Researcher: How does a helix grip a surface where tryptophans, prolines and a methionine lie among charged side chains? The target is a glyoxalase-like domain-containing protein from Actinomycetes, and the binder is a 78-residue minibinder.

Target sequence: MEVEVQVAFDCTDPQRLAEFWAEAIAGYAFPAPPDGYLSWESWADGEDIPEEDRNAMRVLLDQHGKRPTLYFQRVPETKATKNRLHLDVKISNGLSGEERKNRIEEEVARLMELGATVVERRTPPELWVVMADVEGNEFCVV

Starting binder: QLTPLKLSVIKLRYYLRDPMEKYGVDYFDEEGMDEFMRKFLDDEEMEEYMEAMDNEDAKTARKYFRILRKRLREEEEQ

Modeller: It must cover the greasy patches while satisfying their polar neighbours. Every structure and outcome here is a computed prediction, with no assay behind it.

Researcher: What do L5H, I10N and Y14L do in the binder's first helix?

Modeller: They come out far behind the starting design in the prediction, with no reliable pose. Binder L5 and I10 only graze the target, whereas Y14 lies against target A56 and M57 and hydrogen-bonds to Q73. Leucine cannot make that bond, which may contribute.

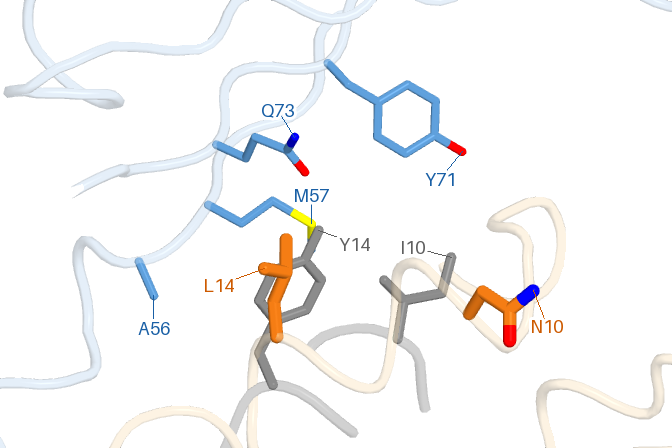
Binder Y14L and I10N near target A56, M57, Y71 and Q73, with old side chains gray, new ones orange and target residues blue. Each close-up shows one of several predicted models, with close polar atoms joined by dashes; the text counts only contacts that most of the models share.

Researcher: And L7V and K11F, with R62F in helix 4?

Modeller: This step comes out far ahead and becomes the current lead. Binder K11 sat against target W40 and W43, close to the like-charged R58. F11 removes that charge and packs against target W43, I49, R54 and M57. Binder V7 keeps target P31, W40 and V59 but releases M57. Binder F62 trades a hydrogen bond to target Y37 for broader packing, including P34 and W43. Aromatic rings probably suit this greasy surface better than charges, though the substitutions share the credit.

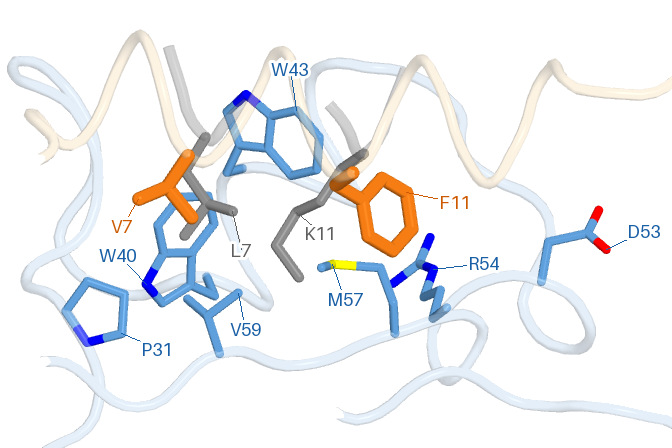
Binder K11F and L7V among target P31, W40, W43, R54, M57 and V59.

Researcher: What about L2F in the opening loop, with R69N in helix 4?

Modeller: The prediction puts them far behind the current lead. Binder F2 keeps target L61 and adds T69. But binder R69 made a salt bridge and a backbone hydrogen bond with target E47, which the shorter, neutral asparagine hardly reaches. That loss plausibly hurts.

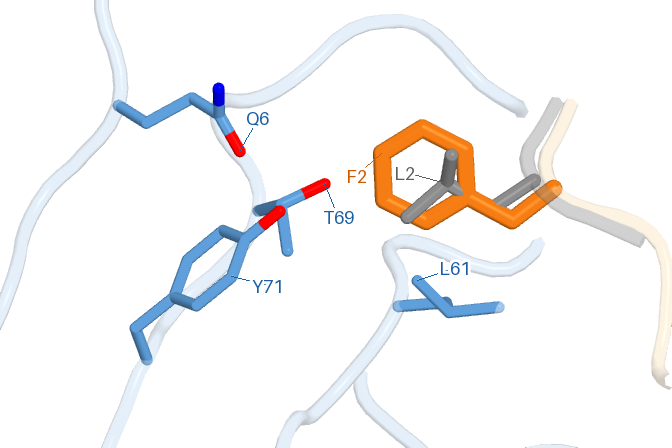
Binder L2F near target L61 and T69.

Researcher: Suppose helix 4 takes F62H, R66H and R69T?

Modeller: That comes out behind. Binder H62 gains hydrogen bonds to target Y37 and E47 but leaves P34 and W43. Both binder arginines formed salt bridges with target E47, and neither replacement holds a steady contact. The new bonds apparently cannot compensate.

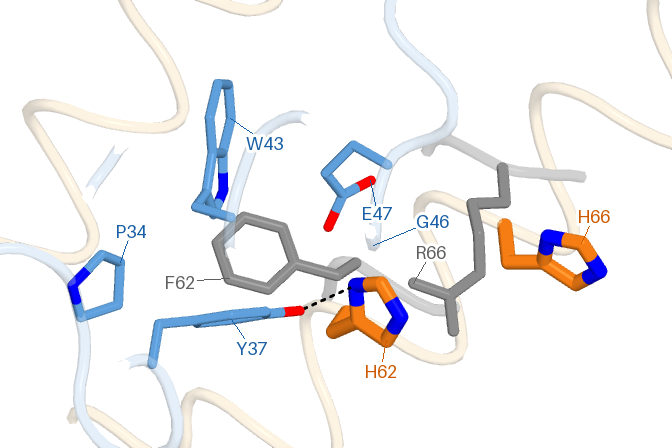
Binder F62H and R66H near target P34, Y37, W43 and E47.

Researcher: How do S8Y, I10F and F62N fare?

Modeller: They fall far behind, and no convincing complex emerges. Binder S8 sits against target W40 and W43, where tyrosine may not fit, and asparagine removes the ring that F62 lays against target W43. The effect of I10F cannot be separated.

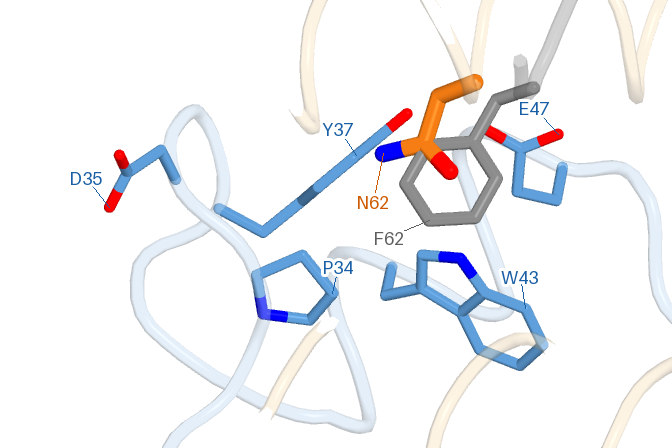
Binder F62N near target P34, Y37, W43 and E47.

Researcher: And V7I, I10Y and Y15L along helix 1?

Modeller: They come out about level, so the current lead stays. Binder I7 keeps target P31 and W40 but loses V59. Binder Y10 touches target Y71, as isoleucine did, and binder L15 keeps target I49 and D53 without P50. These positions seem to allow some variation.

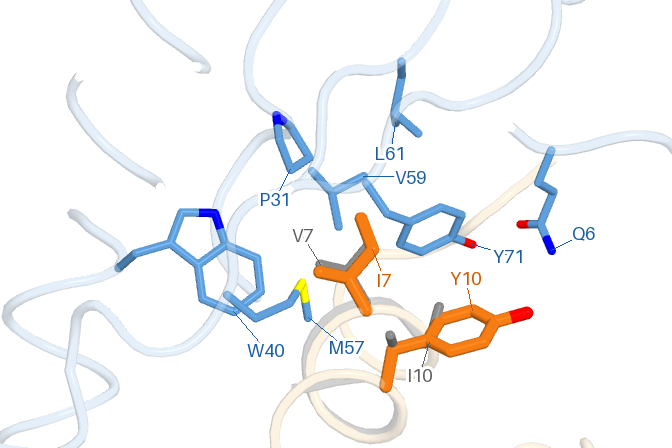
Binder V7I and I10Y near target P31, W40, V59 and Y71.

Researcher: What follows from P4Q with I10F?

Modeller: The pair lands far behind, with its placement uncertain. Binder P4 nestles against target A32, P33 and P34, a nonpolar fit that flexible, polar glutamine may spoil. Since tyrosine was tolerated at binder position 10, bulk there is a weaker explanation.

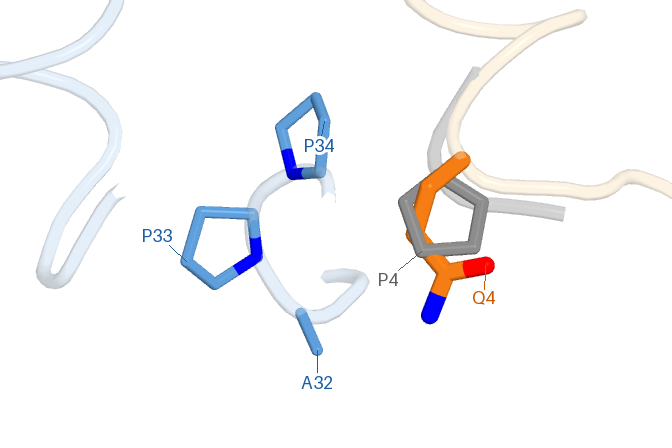
Binder P4Q beside target A32, P33 and P34.

Researcher: Where do Q1Y, F11M and Y14K leave the design?

Modeller: Far behind in the prediction. Binder M11 touches target W40, W43 and M57 but gives up I49 and R54. Binder K14 still hydrogen-bonds to target Q73 but no longer packs against it, and position 1 merely brushes the target either way. Losing the rings probably thins the packing.

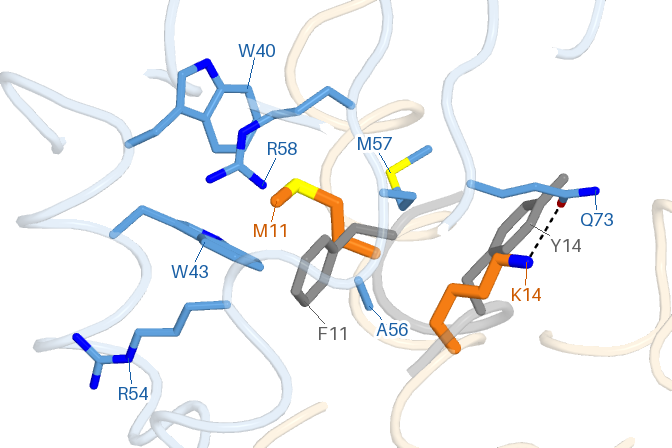
Binder F11M and Y14K near target W40, W43, R54, M57 and Q73.

Researcher: What of S8A in helix 1 and A58Q in helix 4?

Modeller: They come out ahead and make the new current lead. Binder A8 keeps serine's contacts with target W40 and W43, and alanine favors a helix. Binder A58 scarcely reached target D35, whereas glutamine packs against P34 and D35 and hydrogen-bonds to the D35 backbone. Either could help, although binder P4 and F62 shed some contacts.

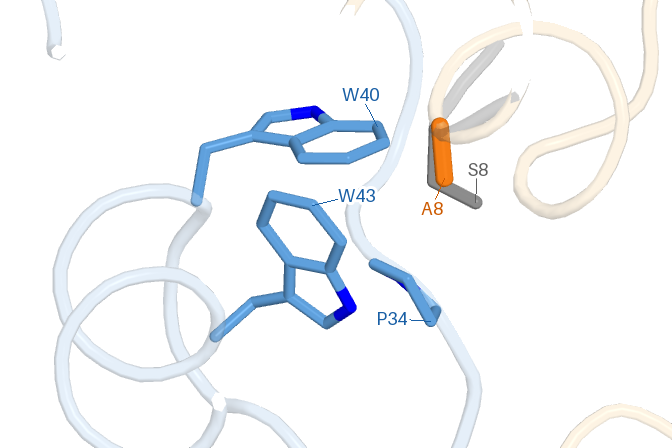
Binder S8A near target P34, W40 and W43.

Researcher: And V7A, F11W and F62W?

Modeller: These finish far behind, without a dependable pose. Alanine shortens binder V7's reach toward target P31, W40 and V59, while two larger rings replace phenylalanines that both touch target W43. A cavity or crowding could be responsible.

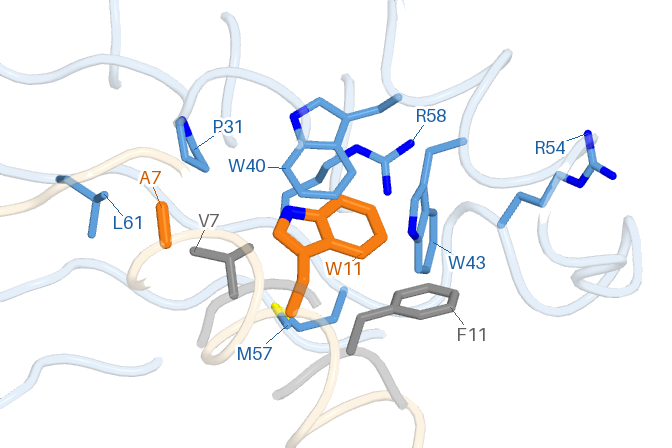
Binder F11W and V7A near target P31, W40, W43 and M57.

Researcher: How about A8L, F11I and R69V?

Modeller: The prediction places them far behind and settles on no clear arrangement. Binder L8 may crowd the target tryptophans, I11 lacks phenylalanine's flat face, and V69 cannot form a salt bridge with target E47. Any of these might matter.

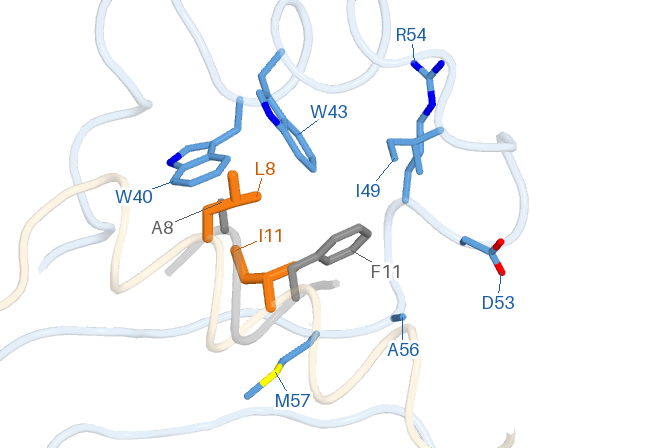
Binder F11I and A8L near target W40, W43, I49 and M57.

Researcher: What happens with L12F in helix 1, F28R in a loop and E47A in the binder's helix 3?

Modeller: The trio comes out ahead and is carried forward. Binder L12 touched only target W43, while F12 also reaches I49. Binder R17 gains a hydrogen bond to the target R74 backbone. Binder positions 28 and 47 have no lasting target contact before or after, so the ring is the most visible explanation, though indirect effects remain possible.

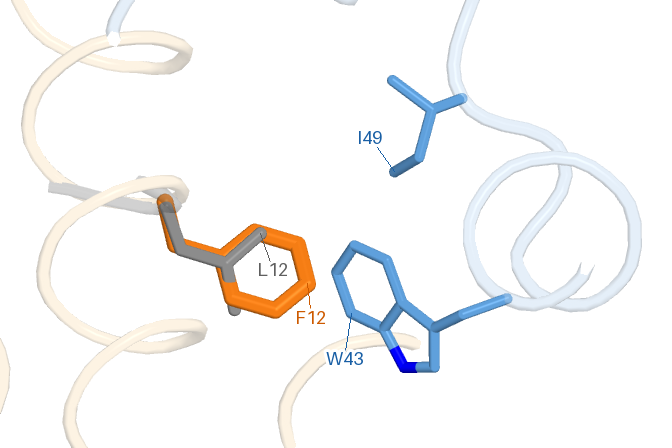
Binder L12F beside target W43 and I49.

Researcher: And I10L, F11Y and Y15R?

Modeller: This step comes out behind. Binder Y11 hydrogen-bonds to the target D53 backbone but loses packing against D53 and R54. Binder R15 gains a salt bridge with target D53 but leaves I49 and P50, and binder L10 drops target M57. The new polar bonds seem a poor trade for that packing.

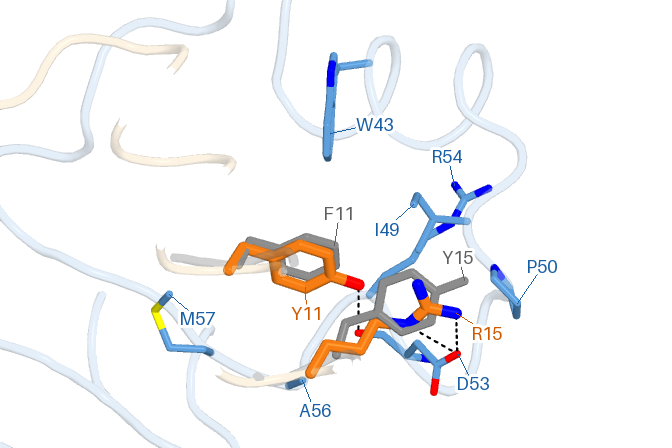
Binder F11Y and Y15R near target I49, P50, D53 and R54.

Researcher: What does F11L do alongside R17W?

Modeller: Together they come out far behind, with no trustworthy pose. Leucine may underfill binder F11's place among target W43, I49 and M57, and tryptophan removes the arginine that bonds to the target R74 backbone.

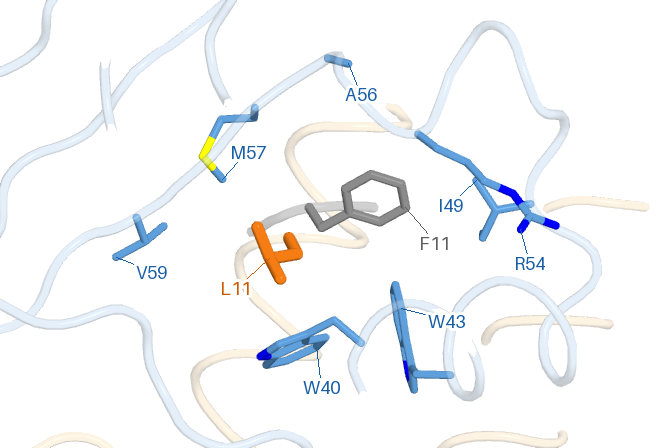
Binder F11L near target W43, I49, R54 and M57.

Researcher: How about I10T and P19K in helix 1?

Modeller: The prediction is essentially unchanged, and the current lead stands. Binder T10 keeps target M57 but loses Y71, and position 19 makes no stable target contact with either residue. Touching target Y71 from position 10 therefore looks dispensable.

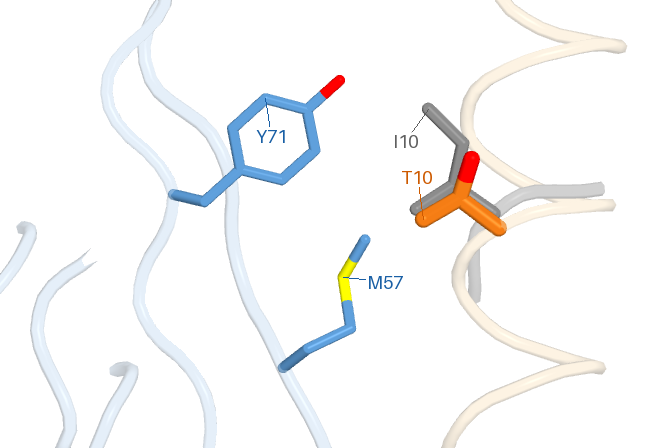
Binder I10T beside target M57 and Y71.

Researcher: And L2F, Y14K and Y15F?

Modeller: They come out far behind. Binder F2 and F15 keep their predecessors' contacts. Binder K14 retains the hydrogen bond to target Q73 but packs against Y71 in place of Q73. Binder V7 loses target V59, and binder R17 loses its backbone bond. These modest shifts do not fully explain so large a drop.

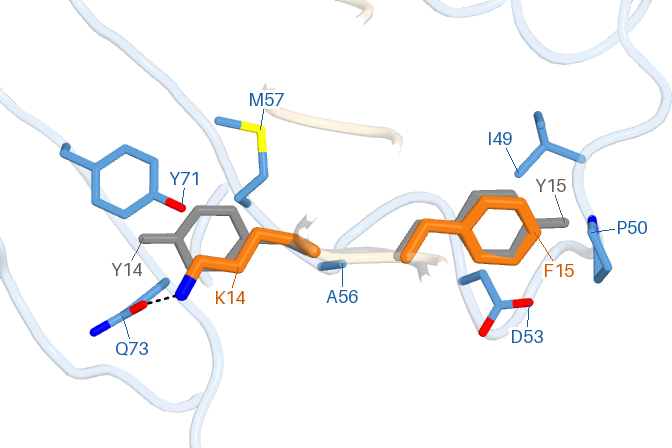
Binder Y15F and Y14K near target I49, P50, D53, M57 and Q73.

Researcher: Which design is best overall?

Modeller: The one carrying L7V, S8A, K11F, L12F, F28R, E47A, A58Q and R62F. It comes out far ahead of the start, with a confidently predicted interface.

Final binder: QLTPLKVAVIFFRYYLRDPMEKYGVDYRDEEGMDEFMRKFLDDEEMAEYMEAMDNEDQKTAFKYFRILRKRLREEEEQ

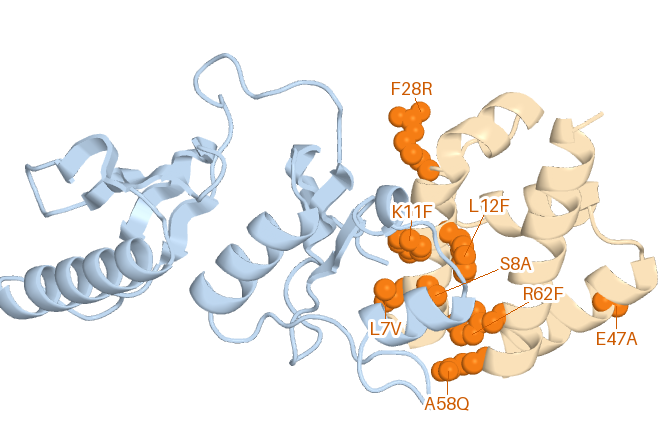
The final complex, with the target pale blue, the binder pale orange and side chains that differ from the start as orange spheres.

Researcher: So what does this target want from a binder?

Modeller: The predictions favor phenylalanines at binder positions 11, 12 and 62 around target W43, with small A8 against the tryptophans, V7 against target P31, W40 and V59, and P4 on the target's prolines. They favor keeping binder Y14 on target M57 and Q73, and nonpolar bulk at position 15 against target I49. At the polar edge, they favor binder Q58 reaching the target D35 backbone, and R66 and R69 pairing with target E47.

Binder position 10 tolerates tyrosine or threonine, though both designs with phenylalanine there fall far behind. The predictions argue against enlarging positions 2 or 8, replacing F11 or Y14, removing the arginines that face target E47, or trading packing for polar bonds. Because the substitutions come in groups, each preference remains an inference.